A surface that mixes exposed hydrophobic side chains with charged ones poses a double problem: a binder has to cover the greasy groups while finding partners for the polar groups it takes out of water. This site, on a phosphopantetheine-binding protein from Pseudomonadota, was such a surface. It was largely helical, with methionine, leucine and phenylalanine set among serines and acidic residues.

Target sequence, possibly a single domain of the protein: MSDPLTLARMRADIARQLGEAPEDIGDDDDLMDLGLDSMRVLGLVMKWGESGLPLEFSHLAEHTTLAGWWRVVQDLQQKIA

Starting design, a 66-residue minibinder: PSERERAERAVERARRDVRAGRISLEAAARDIMRDHPYLRGFEREYGSDRVRSALESIIRFVAARQ

Here is the predicted structure of the unmutated complex.
């Protein structure tokens, strides 16, 4: 894993999935309300796990916000750092 | 409906079917991958095993939370 995932990259990737600008994705917005369905989340999990991050859907499923997802990713990245 | 929306509806149906015991988790994921072109790009890029594992997790999570 040469480049760790950042909050900014996660926001940009979510925005791209939804067809929104990154500034329209608030840290505490409910991502399902914004339209981030399971198929879109599948794509994000696949993309964010490309470099060996052991990210699974179950890690994200207990949270509905970017802030919550970022904390999960941070914890996972610290474990493999 | 778009290909993504059709796949999403299929996942929602699979969650109900697995919870009811009408189909196994593995069979549900395999059927979705077979029947829904939306997943072909992911399979090509990440491999069928990775996509199936991710789908099983998506279906299982809802079933486990019931």
């Amino acid at each position: 894993m040469s480049d760790p995932l950042t909050l900014a990259r996660m926001r940009a990737d979510i925005a791209r999935q939804l067809g929104e600008a990154p500034e329209d994705i608030g840290d505490d917005d409910d991502l399902m309300d914004l339209g981030l369905d399971s198929m879109r989340v599948l794509g994000l999990v696949m993309k964010w796990g490309e470099s060996g991050l052991p990210l699974e859907f179950s890690h994200l499923a207990e949270h509905t916000t970017l802030a919550g997802w970022w904390r999960v990713v941070q914890d996972l990245q610290q474990k493999i750092a | 409906p778009s290909e993504r929306e059709r796949a999403e509806r299929a996942v929602e149906r699979a969650r109900r079917d697995v919870r009811a015991g009408r189909i196994s988790l593995e069979a549900a994921a395999r059927d979705i991958m077979r029947d829904h072109p939306y997943l072909r790009g992911f399979e090509r890029e990440y491999g069928s095993d990775r996509v199936r594992s991710a789908l099983e997790s998506i279906i299982r999570f809802v079933a486990a939370r019931q």

All structures and effects on binding described here were computed with a model, and none was measured. Each mutant was compared with the parent, meaning the best design up to that point, and replaced it only by ranking better.

R50L changed a residue in helix 4 of the binder, where Arg50 lay against the target's Met46. The mutant ranked worse and was set aside. Leu50 only grazed Met46, although the binder's Val51 gained contact with it. Arginine has a long aliphatic stem beneath its charge, and the shorter, branched leucine probably lacked the reach to cover the methionine as well.

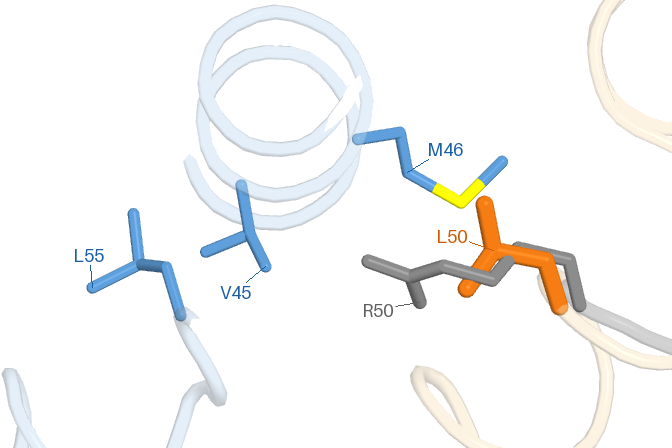
R50L near the target's Val45, Met46 and Leu55, with the old side chain in gray, the new one in orange and target residues in blue. The close-ups each come from a single predicted structure, whose polar contacts are dashed; the text goes by what most predictions agree on, which may be fewer bonds.

R4E reversed a charge in helix 1. The binder's Arg4 formed a salt bridge with the target's Asp37 and rested against Met39 and Arg40, close to the like charge of the latter. The mutation was predicted to weaken binding greatly. Glu4 kept the packing and paired with Arg40, but now put a negative charge beside Asp37, and the binder's Arg15 lost its hydrogen bond to the target's Ser38. Pairing with Arg40 was apparently a poor exchange for pairing with Asp37.

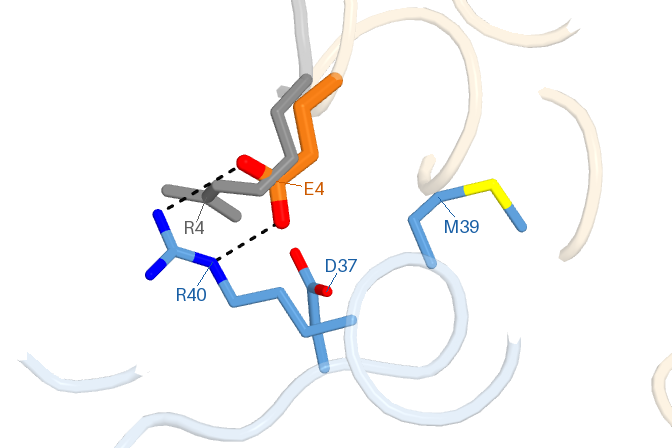
R4E beside the target's Asp37, Met39 and Arg40.

R44A shortened an arginine in the binder's helix 3 that had no consistent contact with the target. Predicted affinity stayed about the same. Ala44 made no contact either, as expected of a position outside the interface.

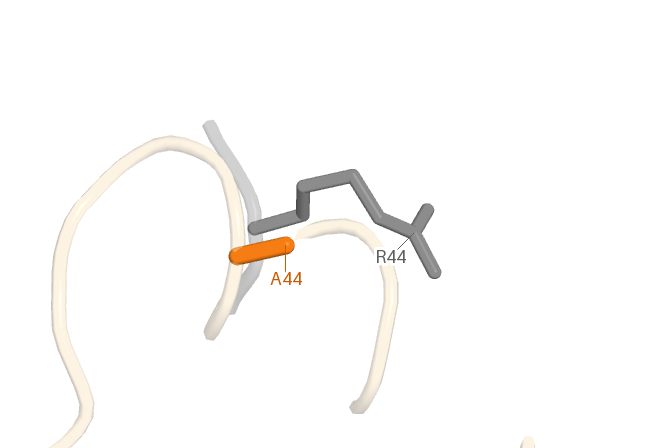
R44A, with no target residue near enough to be drawn.

R4M replaced the binder's Arg4, the partner of the target's Asp37, with a long, flexible, uncharged side chain. This mutant came out far behind in the prediction. Met4 still touched the target's Met39 and Arg40, but the salt bridge was gone, as was the bond from the binder's Arg15 to Ser38. Packing alone seemed unable to stand in for the charge pair.

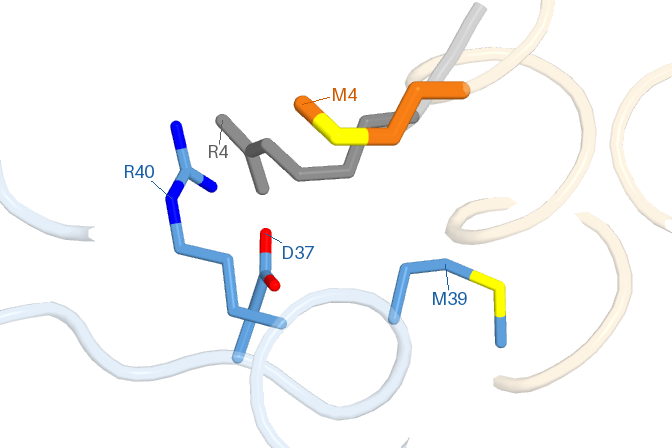
R4M with Asp37, Met39 and Arg40 of the target.

R4D put a short acidic residue where the binder's Arg4 had reached the target's Asp37, Met39 and Arg40. Predicted affinity decreased sharply. Asp4 formed a salt bridge with Arg40 but gave up the packing. The binder's Glu8 also lost its hydrogen bond to the Met39 backbone, its Arg15 let go of Ser38, and its Tyr38 came away from Met39. A side chain both short and negative probably unsettled this whole part of the interface.

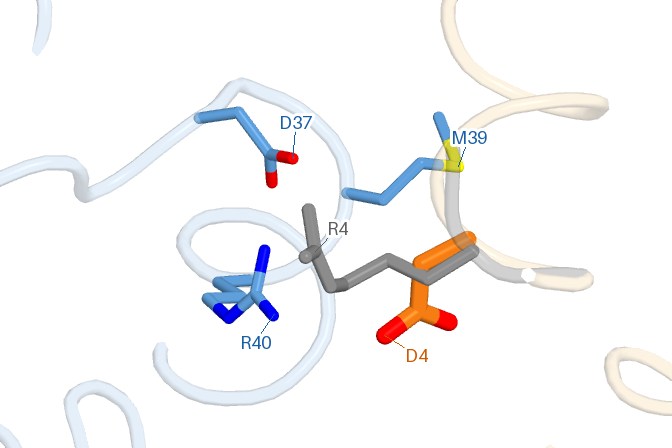
R4D next to the target's Asp37, Met39 and Arg40.

A54Q lengthened a side chain in the binder's helix 4, where Ala54 made only glancing contact with the target's Leu42 and Met46. The mutation was predicted to strengthen binding. Gln54 lay against the target's Leu42, Val45, Met46 and Glu56, and hydrogen-bonded to Glu56 and the backbone of Phe57. The binder's Val51 also settled against Met46. Glutamine likely suited this boundary because its methylene groups could cover hydrophobic surface while its amide found polar partners. A54Q was carried forward in the parent.

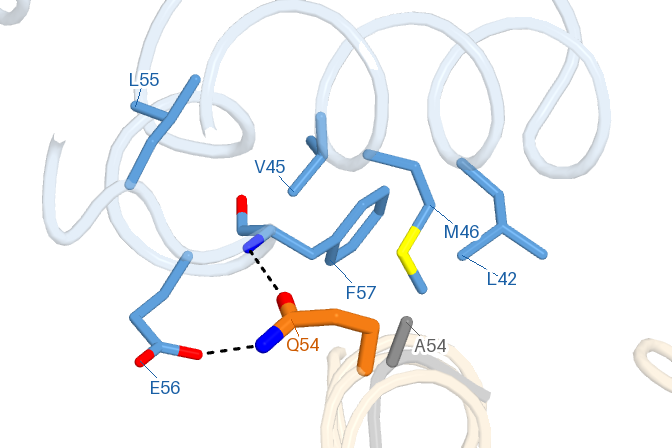
A54Q among the target's Leu42, Val45, Met46, Leu55, Glu56 and Phe57.

S53H altered the neighbouring binder residue, a serine with no lasting target contact. The ranking was essentially unchanged, so the parent kept Ser53. His53 touched the target's Glu56 and hydrogen-bonded to it. However, the binder's Gln54 no longer lay against Glu56, its Val51 left Met46, and its Arg50 lost a hydrogen bond that it made in the parent to the Leu55 backbone. The gains and losses may have cancelled.

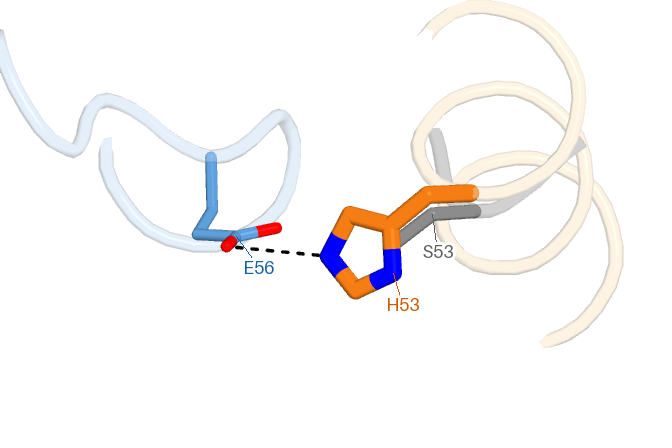
S53H beside the target's Glu56.

S57Q came a turn farther along helix 4, where the binder's Ser57 touched the target's Phe57. Predicted affinity increased. Gln57 kept that contact and added hydrogen bonds to the target's Glu56 and Ser58, and to the backbone of Phe57 and Ser58. An amide can both donate and accept hydrogen bonds, and on a longer side chain it probably reached groups that serine could not. The parent now carried A54Q and S57Q.

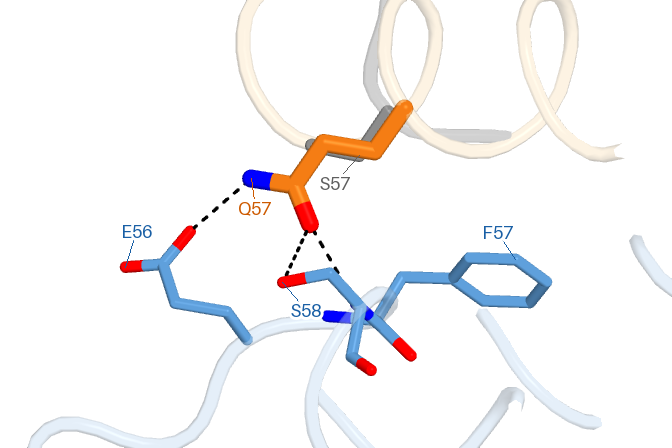
S57Q with the target's Glu56, Phe57 and Ser58.

Q54K exchanged an amide for a positive charge. The binder's Gln54 covered the target's Leu42, Val45 and Met46 and bonded to Glu56 and the Phe57 backbone. The mutant ranked far worse. Lys54 retained Val45 and Met46 and bonded to the Leu55 backbone, but lost Leu42, Glu56 and Phe57. The binder's Arg50 lost its bond to Leu55 and its salt bridge with Glu56, and Val51 left Met46. New packing by the binder's Gln57 on Glu56 and Arg65 on Met32 did not compensate. Lysine's ammonium group cannot accept a hydrogen bond, which may explain why it was a poor substitute even with an acid nearby.

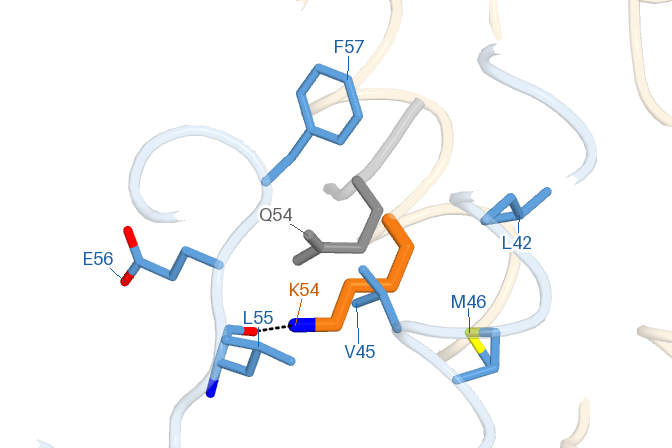
Q54K among Leu42, Val45, Met46, Leu55, Glu56 and Phe57 of the target.

Q57Y placed an aromatic ring where the binder's Gln57 hydrogen-bonded along the target's Glu56, Phe57 and Ser58. The mutation was predicted to diminish binding. Tyr57 lay against the same residues but bonded to none of them. Taken with the serine result, this suggested that hydrogen bonding counted for more here than contact alone.

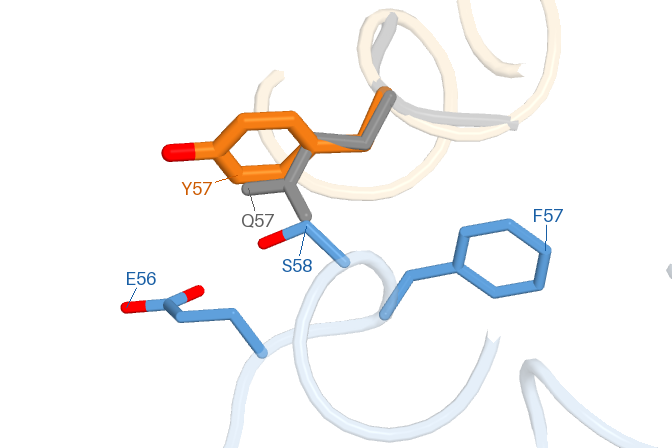
Q57Y next to the target's Glu56, Phe57 and Ser58.

R4Y brought tyrosine to helix 1, where the binder's Arg4 still paired with the target's Asp37 and touched Met39 and Arg40. A large decrease in predicted affinity followed. Tyr4 preserved the packing without the salt bridge. Elsewhere, the binder's Phe42 left Leu42 and its Arg65 lost a salt bridge with Asp30, while its Ile58 gained contact with Ser38. Besides lacking the charge, the rigid ring may have shifted how the binder sat.

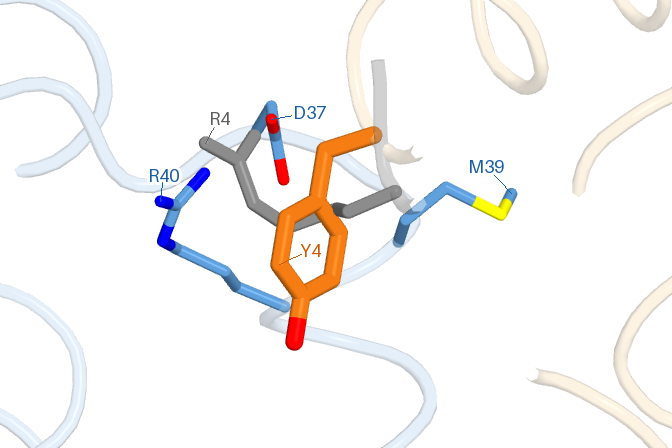
R4Y beside the target's Asp37, Met39 and Arg40.

R4A cut the same binder arginine, with its contacts to the target's Asp37, Met39 and Arg40, down to a methyl group. The mutant came out behind in the prediction, though by less than R4Y. Ala4 only brushed Met39, and the binder's Tyr38 gained a hydrogen bond to that residue's backbone. Losing the salt bridge was again the likely cost, perhaps softened because so small a residue left its neighbours free to adjust.

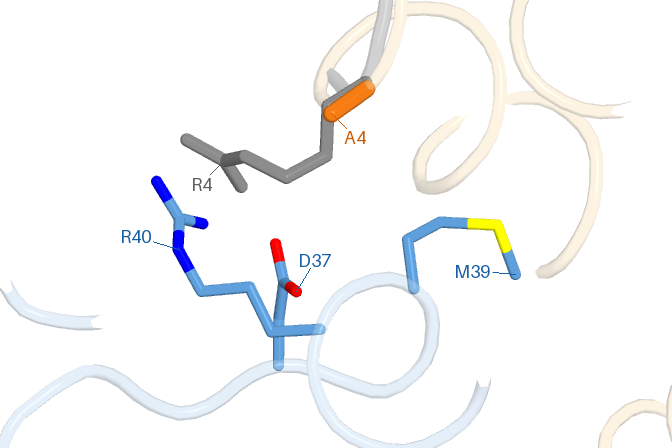
R4A with the target's Asp37, Met39 and Arg40.

R4W substituted the largest aromatic side chain for the binder's Arg4, which bridged to the target's Asp37. Binding was predicted to weaken greatly. Like tyrosine, Trp4 touched Met39 and Arg40 while the binder's Phe42 lost Leu42 and its Arg65 lost Asp30. Bulk without a positive charge appeared to be less well tolerated here than a near-empty position.

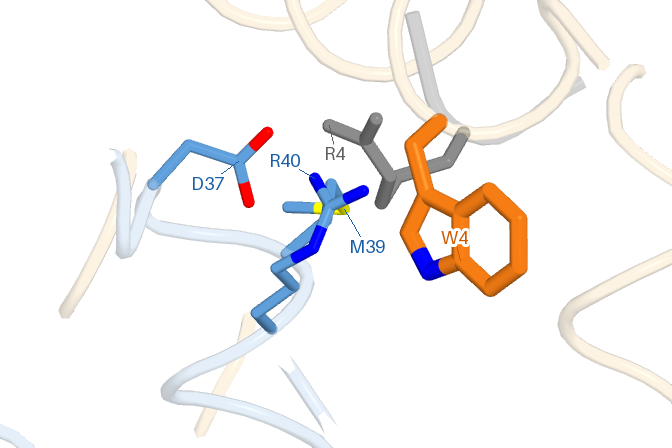
R4W near Asp37, Met39 and Arg40 of the target.

Y38F removed the hydroxyl from Tyr38 in the binder's helix 3, which leaned on the target's Met39. The mutant ranked level with the parent and was not kept. Phe38 made the same contact, suggesting that the ring was sufficient.

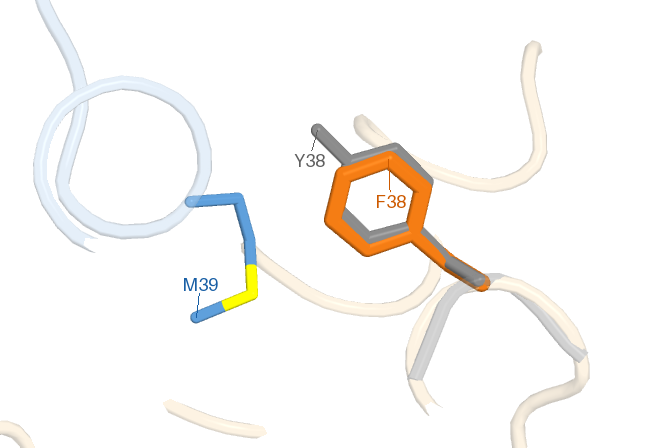
Y38F beside the target's Met39.

A29V enlarged an alanine in the binder's helix 2 that had no regular contact with the target. There was no appreciable change in predicted affinity. Val29 also stayed off the interface. The binder's Glu8 lost its bond to the side chain of the target's Ser38, and its Arg65 lost the bridge to Asp30, but no direct contact explained these shifts.

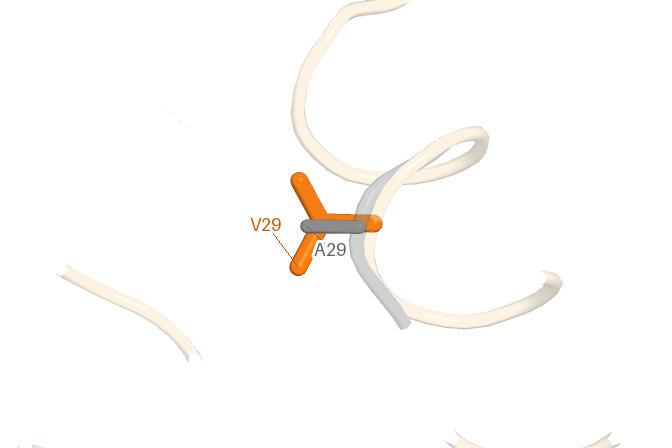
A29V, with no target residue close enough to show.

A27D added a negative charge to helix 2 at the binder's Ala27, likewise out of contact with the target. It came out about even in the prediction. Asp27 found no target partner and was presumably too far from the site for its charge to matter.

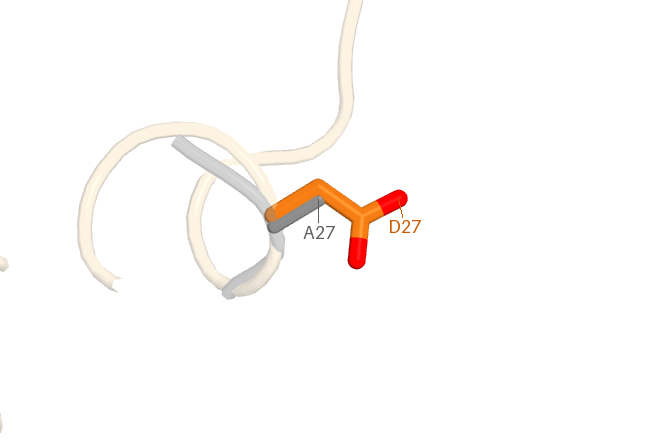
A27D, with no target residue within drawing range.

E45A removed a carboxylate from helix 3, where the binder's Glu45 sat near the like charge of the target's Glu50. The ranking hardly moved. Ala45 had no stable target contact, and the bridge from the binder's Arg65 to Asp30 was absent. The repulsion may have been weak to begin with, as is common between charges screened by water.

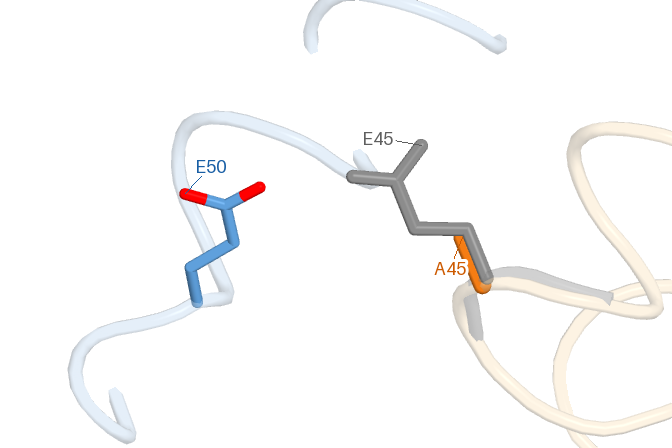
E45A near the target's Glu50.

Q54N shortened the binder's Gln54, which spanned the target's Leu42, Val45 and Met46 and bonded to Glu56 and the Phe57 backbone. Predicted affinity held roughly steady, and glutamine stayed in the parent. Asn54 kept only the Met46 contact and the Phe57 backbone bond. The binder also lost the salt bridges from its Arg50 to Glu56 and its Arg65 to Asp30, along with the packing of Val51 on Met46. Both amides bonded to the Phe57 backbone, whereas alanine and lysine did not, so that bond was plausibly the main contribution of this position.

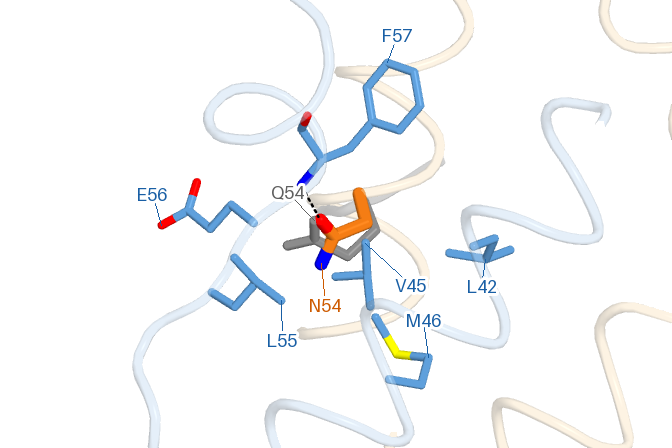
Q54N among the target's Leu42, Val45, Met46, Leu55, Glu56 and Phe57.

R65V changed a loop residue near the binder's C terminus, where Arg65 formed salt bridges with the target's Asp30 and Asp33. The mutant ranked about the same as the parent, although Val65 made no persistent contact. Charge pairs on a presumably mobile chain end may have gained little beyond what they cost in hydration and freedom of movement.

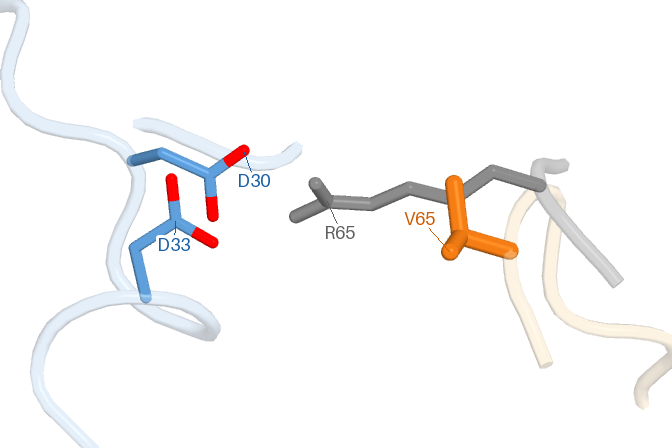
R65V with the target's Asp30 and Asp33.

The best design overall combined A54Q and S57Q. It ranked far better than the starting design, and its interface was predicted with confidence.

Final sequence: PSERERAERAVERARRDVRAGRISLEAAARDIMRDHPYLRGFEREYGSDRVRSQLEQIIRFVAARQ

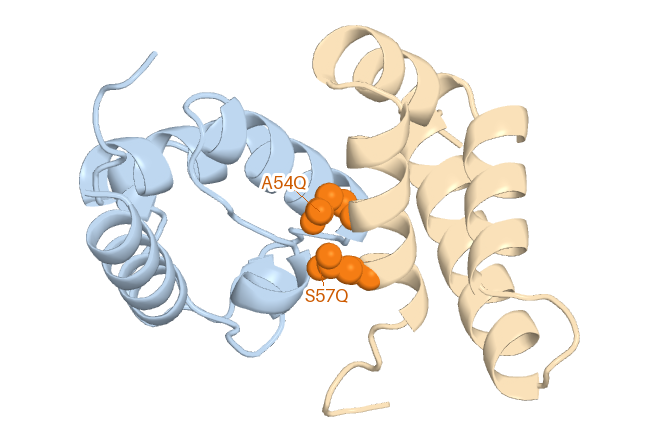
The final complex, with the target in pale blue, the binder in pale orange and the side chains changed by A54Q and S57Q as orange spheres.

The predictions favored a binder that covered the target's hydrophobic residues and secured specific polar contacts beside them. In the modelled complex, the binder's Ala7 and Tyr38 covered the target's Met39, its Phe42 and Ile58 covered Leu42, its Tyr46, Arg50 and Val51 covered Met46, and its Ile58 and Phe61 met Phe57. Of these positions only 38 and 50 were varied: either aromatic ring tried served at 38, while the long arginine was preferred to leucine at 50. The hydrogen bonds from the binder's Glu8 and Arg15 around the target's Ser38 were not tested directly.

The clearest preferences lay at binder positions 4, 54 and 57. Position 4 favored arginine, paired with the target's Asp37, over every replacement tried, despite the nearby Arg40. Position 54 favored an amide, glutamine or asparagine, within reach of the target's Phe57 backbone. Position 57 favored glutamine, hydrogen-bonded along the stretch from Glu56 to Ser58. The mutations tried at binder positions 27, 29, 44, 45, 53 and 65 made little difference, even when they added a hydrogen bond or removed salt bridges. The predictions argued against lysine at 54, against giving up the hydrogen bonds at 57 for an aromatic ring, and against replacing Arg4, especially with an acidic or large uncharged side chain.